Sequence variation in a minibinder directed at a DUF1905 domain

The target was a DUF1905 domain-containing protein from Sphingomonadaceae.

Target sequence: MIAFASLLWTWRSEATGSWYFVTVPEEQSGEIKAHAFGSPRGFRSVRVEATIRDVTWRTSVFPQKDGGYLLPVKADVRRRAGLAEGDELTVTLELL

Starting minibinder sequence: SIPELLQALRDFQRLVRALLREAERKARSGELTDDEYDDKVTEYVLYYKDFTERVEREIRKMQ

Predicted starting complex, target first:
Amino acid sequence: MIAFASLLWTWRSEATGSWYFVTVPEEQSGEIKAHAFGSPRGFRSVRVEATIRDVTWRTSVFPQKDGGYLLPVKADVRRRAGLAEGDELTVTLELL
Amino acid sequence: SIPELLQALRDFQRLVRALLREAERKARSGELTDDEYDDKVTEYVLYYKDFTERVEREIRKMQ
């Protein structure tokens, strides 16, 4: 179980619309990378159960070129947890 | 050149839109679970973000 605080940020494009992410800090990203060793997934993403406030959902964290990971936060979760761009969130991840 | 880089971005944009529509269609038909759909769409968006940022960097080098 991994816990950290990070900002909810967005990336926008005409082609894709608005996408929301939380950046996993360097220390916690190292833990995820260690877990990913030998993973059966072919896309280098790591399955997680994520919790923000009292909302829990299953998703994946995705590797970045710098060795870090991003957690996507879909609209359903944002609505249920009352999240907005720029919020500082306490995130708990359980690596699956 | 800048016009060529902008054309490459437009071409990639069209590809990403097509991939997103295909993923949506597969989710509605049951070929993808909701989780598989979410992961696939996230992957496409991150590829597009990376490409867009790379093109923007190249354009800045020319100015």

All structures and outcomes reported here were computational predictions, and none was tested by experiment.

Introduced into the starting design, Q13E+Y47A produced a gain in predicted binding. Binder position 13, in the first helix, lay against target Ala15 as either glutamine or glutamate, while position 47, in the second helix, made no lasting target contact before or after. Elsewhere, binder Asp35 and Tyr48 lost their packing against target Arg47 and Ser13, respectively. These contacts did not explain the gain, and neither mutation could be credited alone. Both were carried forward.

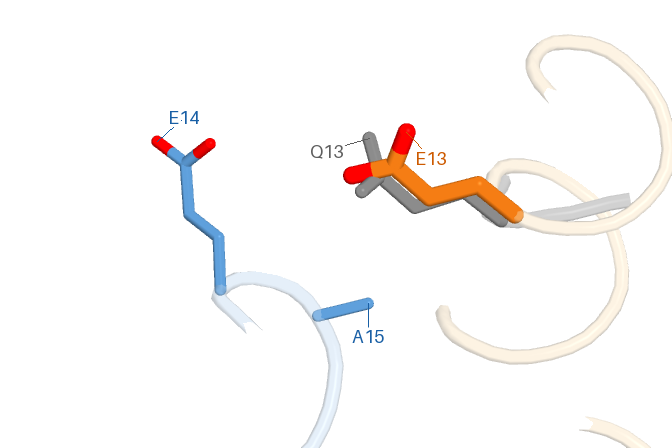
Q13E beside target Glu14 and Ala15, with the old side chain in gray, the new one in orange and the target residues in blue. The close-ups each come from a single predicted structure, whose polar contacts are dashed; the text goes by what most predictions agree on, which may be fewer bonds.

Due to Y48L, the modelled interaction was severely undermined, and the binder could no longer be placed reliably on the target. Tyr48, in the binder's second helix, had rested against target Trp11, Ala15 and Thr16. In this design, the shorter leucine may have been unable to span the surface covered by the ring. The mutation was not kept.

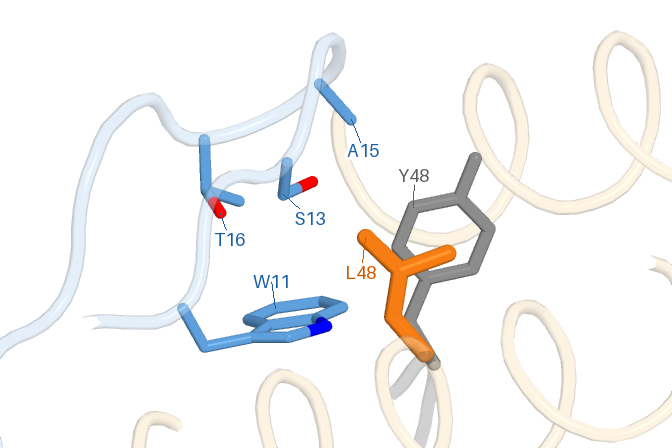
Y48L with target Trp11, Ser13, Ala15 and Thr16.

When placed in the best design so far, V16K+E43W appeared unfavorable to predicted binding. Binder position 16 only grazed target Thr16 as either residue. Binder Glu43 had made marginal contact with target Phe62, whereas the tryptophan lay across target Phe43, Arg44, Ser45, Phe62 and Pro63. In the first helix, however, binder Arg17 lost contact with target Ala15, and binder Leu20 with target Thr16. Packing gained in one place may have been paid for in another, and the pair was set aside.

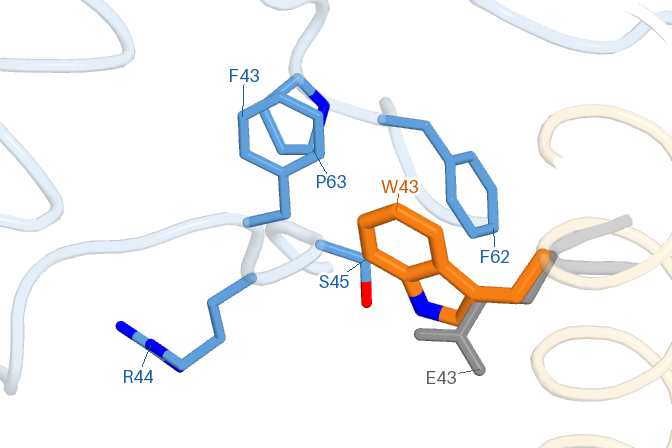
E43W with target Phe43, Arg44, Ser45, Phe62 and Pro63.

Once L46E was introduced, the design became a far weaker binder in the prediction, with no dependable position on the target. Leu46, in the binder's second helix, had sat against target Phe21 and Phe62. A carboxylate is costly to remove from water and receives little compensation from phenyl rings, which probably accounted for the loss.

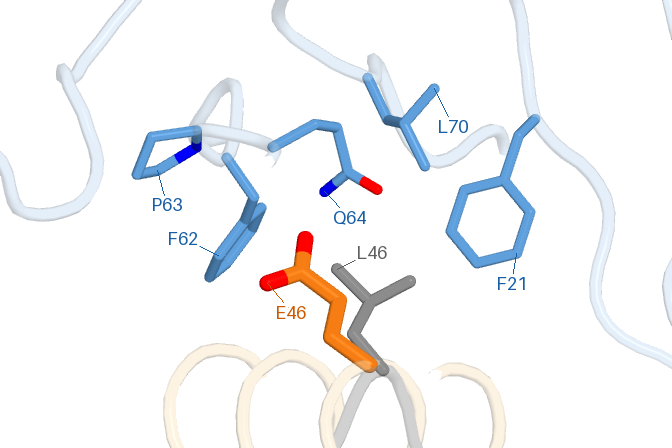
L46E, overlaid on the earlier design's pose, with target Phe21, Phe62, Pro63, Gln64 and Leu70.

According to the model, D38E+K49E sharply lowered affinity for the target and left the binding mode uncertain. Binder Asp38 had formed a salt bridge with target Lys74, and binder Lys49 had lain along target Trp9 and Trp11. The first mutation lengthened an acidic side chain, while the second put a negative charge beside electron-rich rings that generally prefer cations. Either could have been responsible.

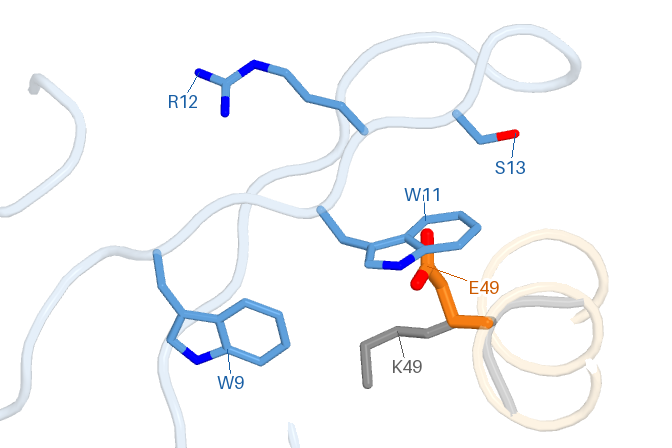
K49E, overlaid on the earlier design's pose, with target Trp9, Trp11, Arg12 and Ser13.

Introduced into the best design so far, Y48I produced a large loss in predicted binding, and no well-defined complex emerged. Like leucine, isoleucine is hydrophobic but lacks the reach of tyrosine. This again suggested that, in this background, hydrophobicity alone could not replace the contacts of binder Tyr48 with target Trp11, Ala15 and Thr16.

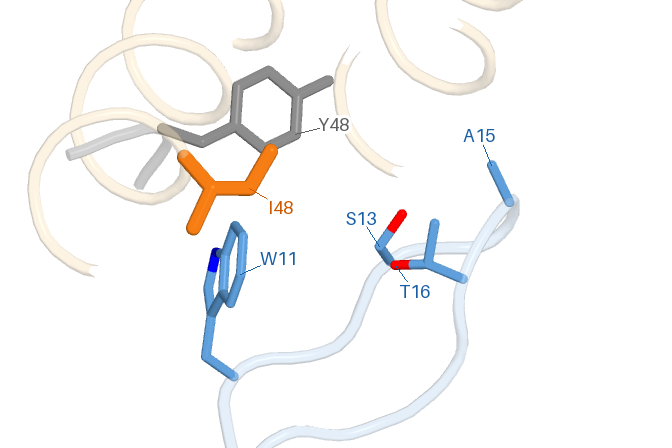
Y48I with target Trp11, Ser13, Ala15 and Thr16.

With L20F+K49R, the modelled interaction was essentially undisturbed. In the binder's first helix, Phe20 kept the leucine's contact with target Thr16 and also reached target Trp19. Binder Arg49 stayed against target Trp11, gave up Trp9 and formed a hydrogen bond to target Gln64. Arginine preserves the long, positively charged character of lysine, which may explain why it was tolerated, although opposing effects of the two mutations could not be excluded. Neither was retained.

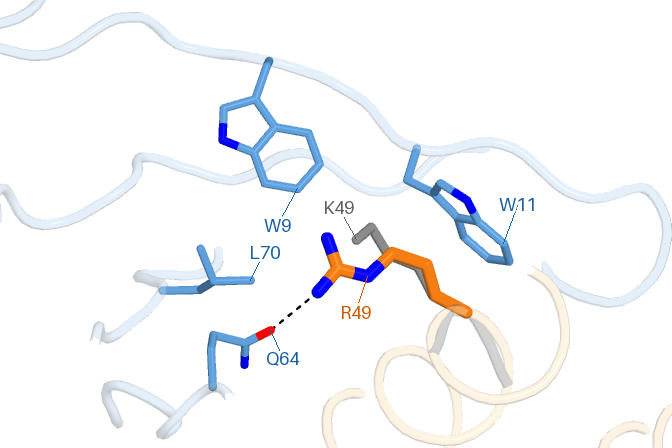
K49R with target Trp9, Trp11, Gln64 and Leu70.

D38P+Y48R appeared strongly unfavorable to predicted binding, leaving the binder without a credible placement. Proline removed the charge that had paired binder Asp38 with target Lys74, and it also tends to distort helices. Arginine replaced the binder's aromatic ring beside target Trp11, Ala15 and Thr16 with a flexible, charged chain. Both were plausible causes, and the variant did not separate them.

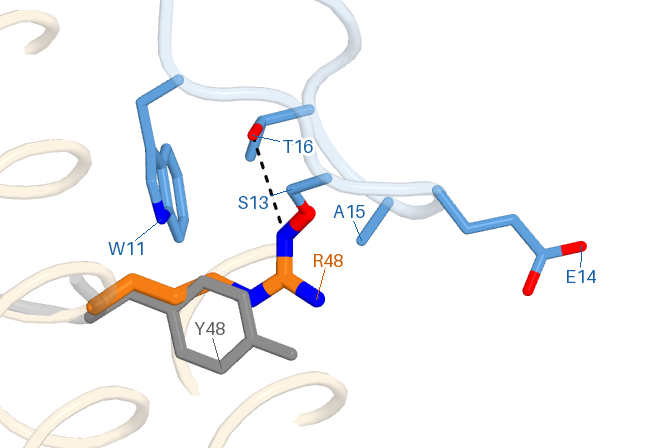
Y48R with target Trp11, Ser13, Glu14, Ala15 and Thr16.

Once R17N+D39M was introduced, the design was predicted to bind far more weakly. Binder Asp39, in the second helix, had formed a salt bridge with target Arg47 and a hydrogen bond with target Ser60 while touching Phe62. Methionine preserved only the contact with the ring. Binder Asn17 hydrogen-bonded to the backbone of target Ala15, where arginine had simply rested against that residue. Binder Tyr48 also gained a hydrogen bond to target Ser13, and binder Val45 lost contact with target Thr16. The missing polar interactions of the aspartate offered the likeliest explanation, though D39M was not examined alone.

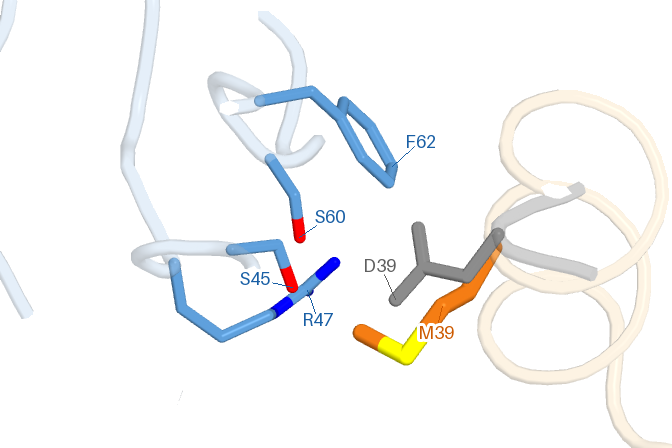
D39M with target Ser45, Arg47, Ser60 and Phe62.

According to the model, K40F+K49M greatly lowered affinity. Binder position 40 had no persistent target contact as either residue, and binder Met49 lay against target Trp9 and Trp11 as lysine had, so the contacts gave no clear reason. An attraction between the lysine's charge and the indole rings may have been lost, but the phenylalanine could also have contributed.

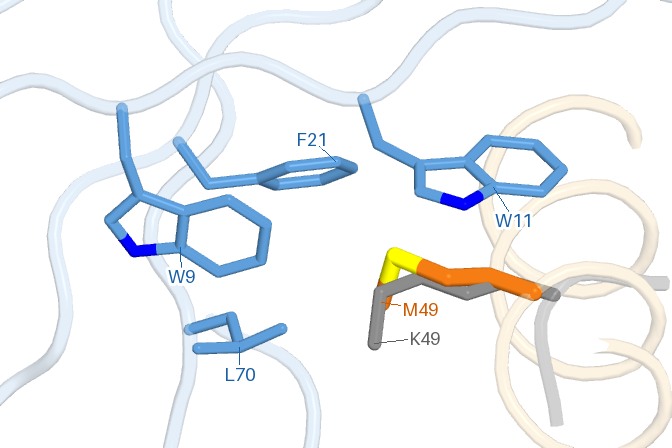
K49M with target Trp9, Trp11, Phe21 and Leu70.

Introduced into the best design so far, R17S+L46Y produced a large loss in computed binding, and the arrangement of the complex became uncertain. Serine shortened the binder side chain that had met target Ala15. Tyrosine brought a larger, rigid ring and a hydroxyl group to the site between target Phe21 and Phe62, where it may have fitted less well than leucine.

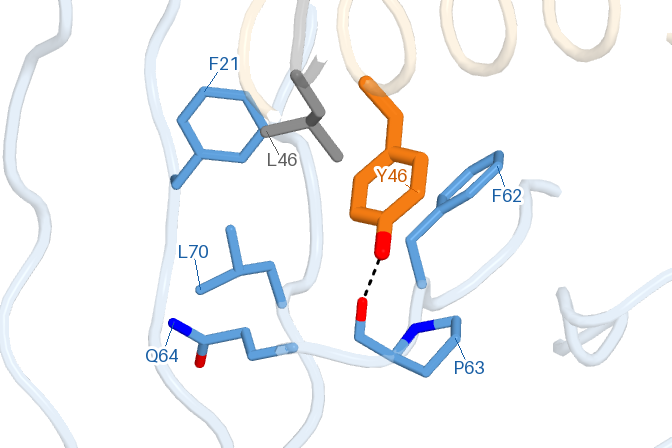
L46Y with target Phe21, Phe62, Pro63, Gln64 and Leu70.

Due to D38A+E53D, the predicted interaction was badly undermined, with no trustworthy binding mode. Alanine could not maintain the salt bridge from binder position 38 to target Lys74, while E53D shortened a binder residue that had only brushed target Trp11. Every variant that replaced binder Asp38 had fared much worse, which pointed to a role for the salt bridge, although each carried a second mutation.

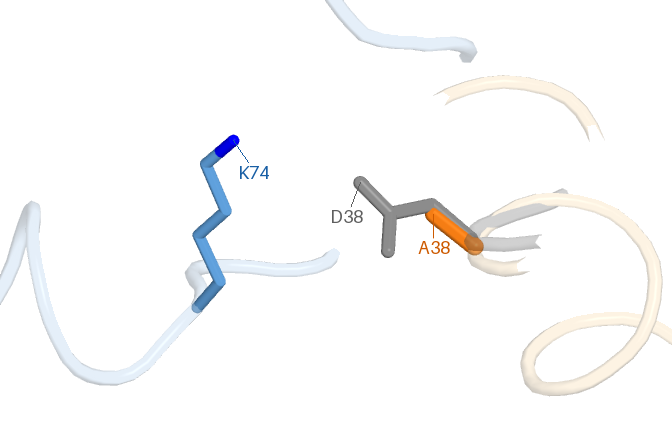
D38A, overlaid on the earlier design's pose, with target Lys74.

When placed in the best design so far, V41L+E43G seemed inconsequential for predicted binding. Binder Leu41 lay against target Trp19 as valine had, and binder Gly43 only skimmed target Phe43 and Phe62. Binder Asp39 switched its salt bridge from target Arg47 to Arg41. Binder Asp35 and Tyr44 gained packing against target Arg47 and Phe43, respectively, while binder Leu20 parted from target Thr16. The interface thus appeared to rearrange without net benefit, and Q13E+Y47A remained the best design so far.

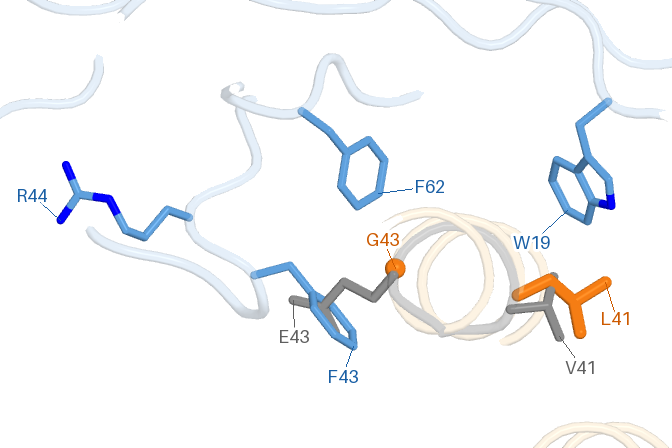
V41L+E43G with target Trp19, Phe43, Arg44 and Phe62.

Once A27R+V45G was introduced, the design became a tighter binder in the prediction. Binder position 27, in the first helix, had no stable target contact in either form. Binder Val45, in the second, had pressed against target Trp11, Thr16 and Trp19, whereas glycine made only light contact with the tryptophans. Target Trp19 now formed a backbone hydrogen bond with binder Val41 and met binder Leu20. Binder Asp35 regained its packing against target Arg47, while binder Arg17 and Tyr48 lost contact with target Ala15. Although glycine usually destabilizes a helix, removing the side chain may have let this one settle closer to the target's strands. The effect of V45G was not isolated, and both mutations were carried forward.

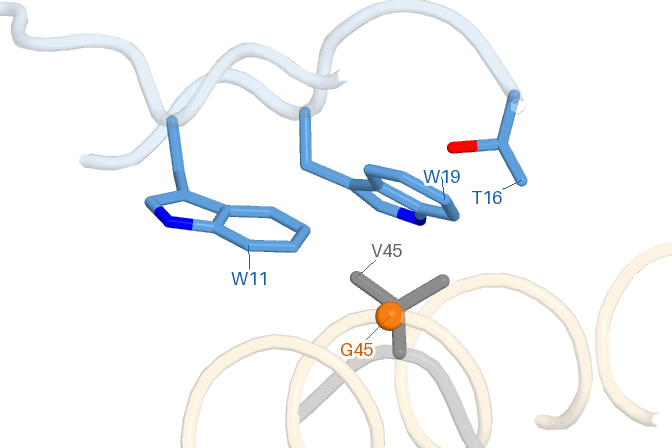
V45G with target Trp11, Thr16 and Trp19.

According to the model, adding E13S+L46F to this design lowered affinity drastically, and the binder's position could not be resolved. Binder Glu13 had touched target Ala15, and binder Leu46 had fitted against target Phe21 and Phe62. Phenylalanine kept position 46 hydrophobic but changed its size and shape. Together with the tyrosine variant, this suggested that the site had little room for a ring, although a partner mutation could have contributed in each case.

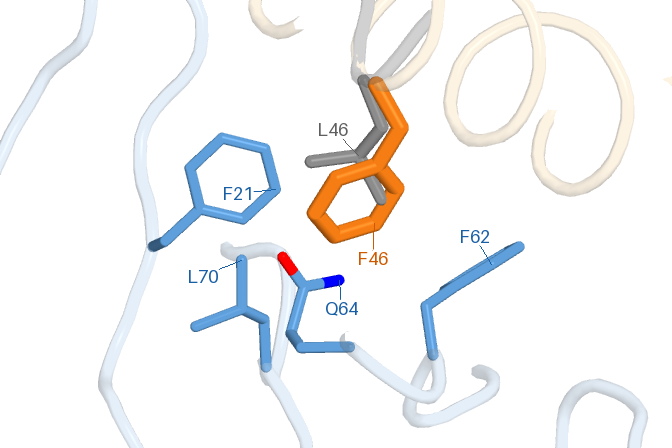
L46F, overlaid on the earlier design's pose, with target Phe21, Phe62, Gln64 and Leu70.

Introduced into the best design so far, K40F+T42V produced a large loss in predicted binding. Binder Val42 kept the threonine's contacts with target Phe62 and Pro72, and binder Phe40 again made no lasting contact. Target Trp19, however, lost both its packing with binder Leu20 and its backbone hydrogen bond with binder Val41. Exchanging a hydroxyl for a methyl group may have altered how the helix was seated. Since K40F had now appeared in two much poorer variants, it was an equally possible cause.

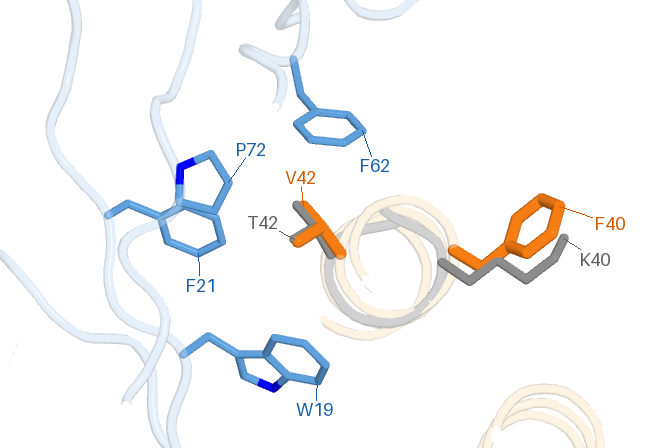
K40F+T42V with target Trp19, Phe21, Phe62 and Pro72.

Due to Y48L, made this time in the design carrying A27R+V45G, the modelled interaction was reinforced, and the mutation was kept. Binder Tyr48 had contacted target Trp11, Ser13, Thr16 and Trp19, with a hydrogen bond to Ser13. Leucine retained only Trp11 and Thr16 of these, while binder Arg17 returned to target Ala15. The same mutation had been severely damaging before A27R+V45G, so its effect depended on that pair. Positions 45 and 48 lie about one helical turn apart, and a closer approach permitted by glycine may have made the smaller leucine the better fit.

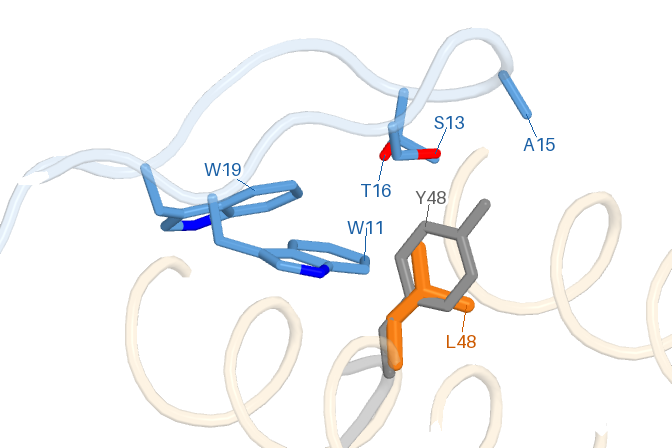
Y48L in the A27R+V45G background, with target Trp11, Ser13, Ala15, Thr16 and Trp19.

The best design overall therefore carried Q13E+A27R+V45G+Y47A+Y48L. It was predicted to bind far better than the starting design, and its interface was modelled with confidence.

Final minibinder sequence: SIPELLQALRDFERLVRALLREAERKRRSGELTDDEYDDKVTEYGLALKDFTERVEREIRKMQ

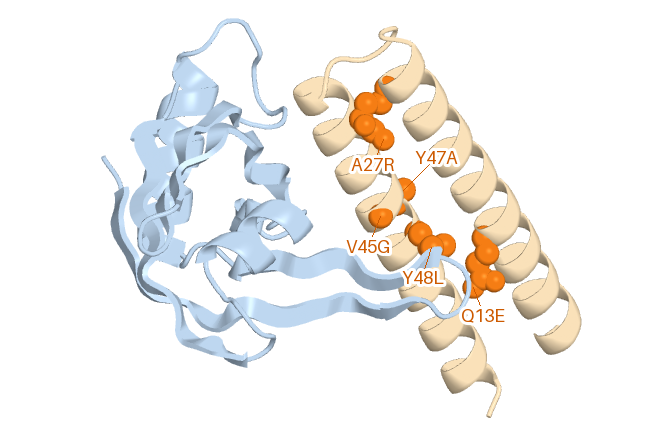
The final complex, with the target in pale blue, the binder in pale orange and the side chains that differ from the start as orange spheres.

Taken together, the predictions favored an interface carried by the binder's second helix, supported by first-helix contacts from Glu13, Val16, Arg17 and Leu20 to target Ala15, Thr16 and Trp19. The beginning of the second helix was acidic, with binder Asp35 and Asp39 paired with target Arg47, Asp39 also bonded to target Ser60, and Asp38 paired with target Lys74. Further along, the target's aromatic surface was best matched by modest binder side chains: valine or leucine at 41 against Trp19, threonine at 42 against Phe62 and Pro72, and leucine at 46 against Phe21 and Phe62. Beside target Trp11, the predictions favored a long, positively charged residue at binder position 49, glycine at 45 and leucine at 48, the last only once A27R+V45G was present.

The predictions disfavored a negative charge at binder position 46, and leucine or isoleucine at 48 while Val45 remained. On the less direct evidence of paired mutations, they also disfavored rings at 46, loss of the positive charge at 49, replacement of binder Asp38, Asp39 or Thr42, and phenylalanine at 40. Added bulk and broader contact did not in themselves improve predicted binding, which appeared to depend more on how well the helix as a whole sat against the target.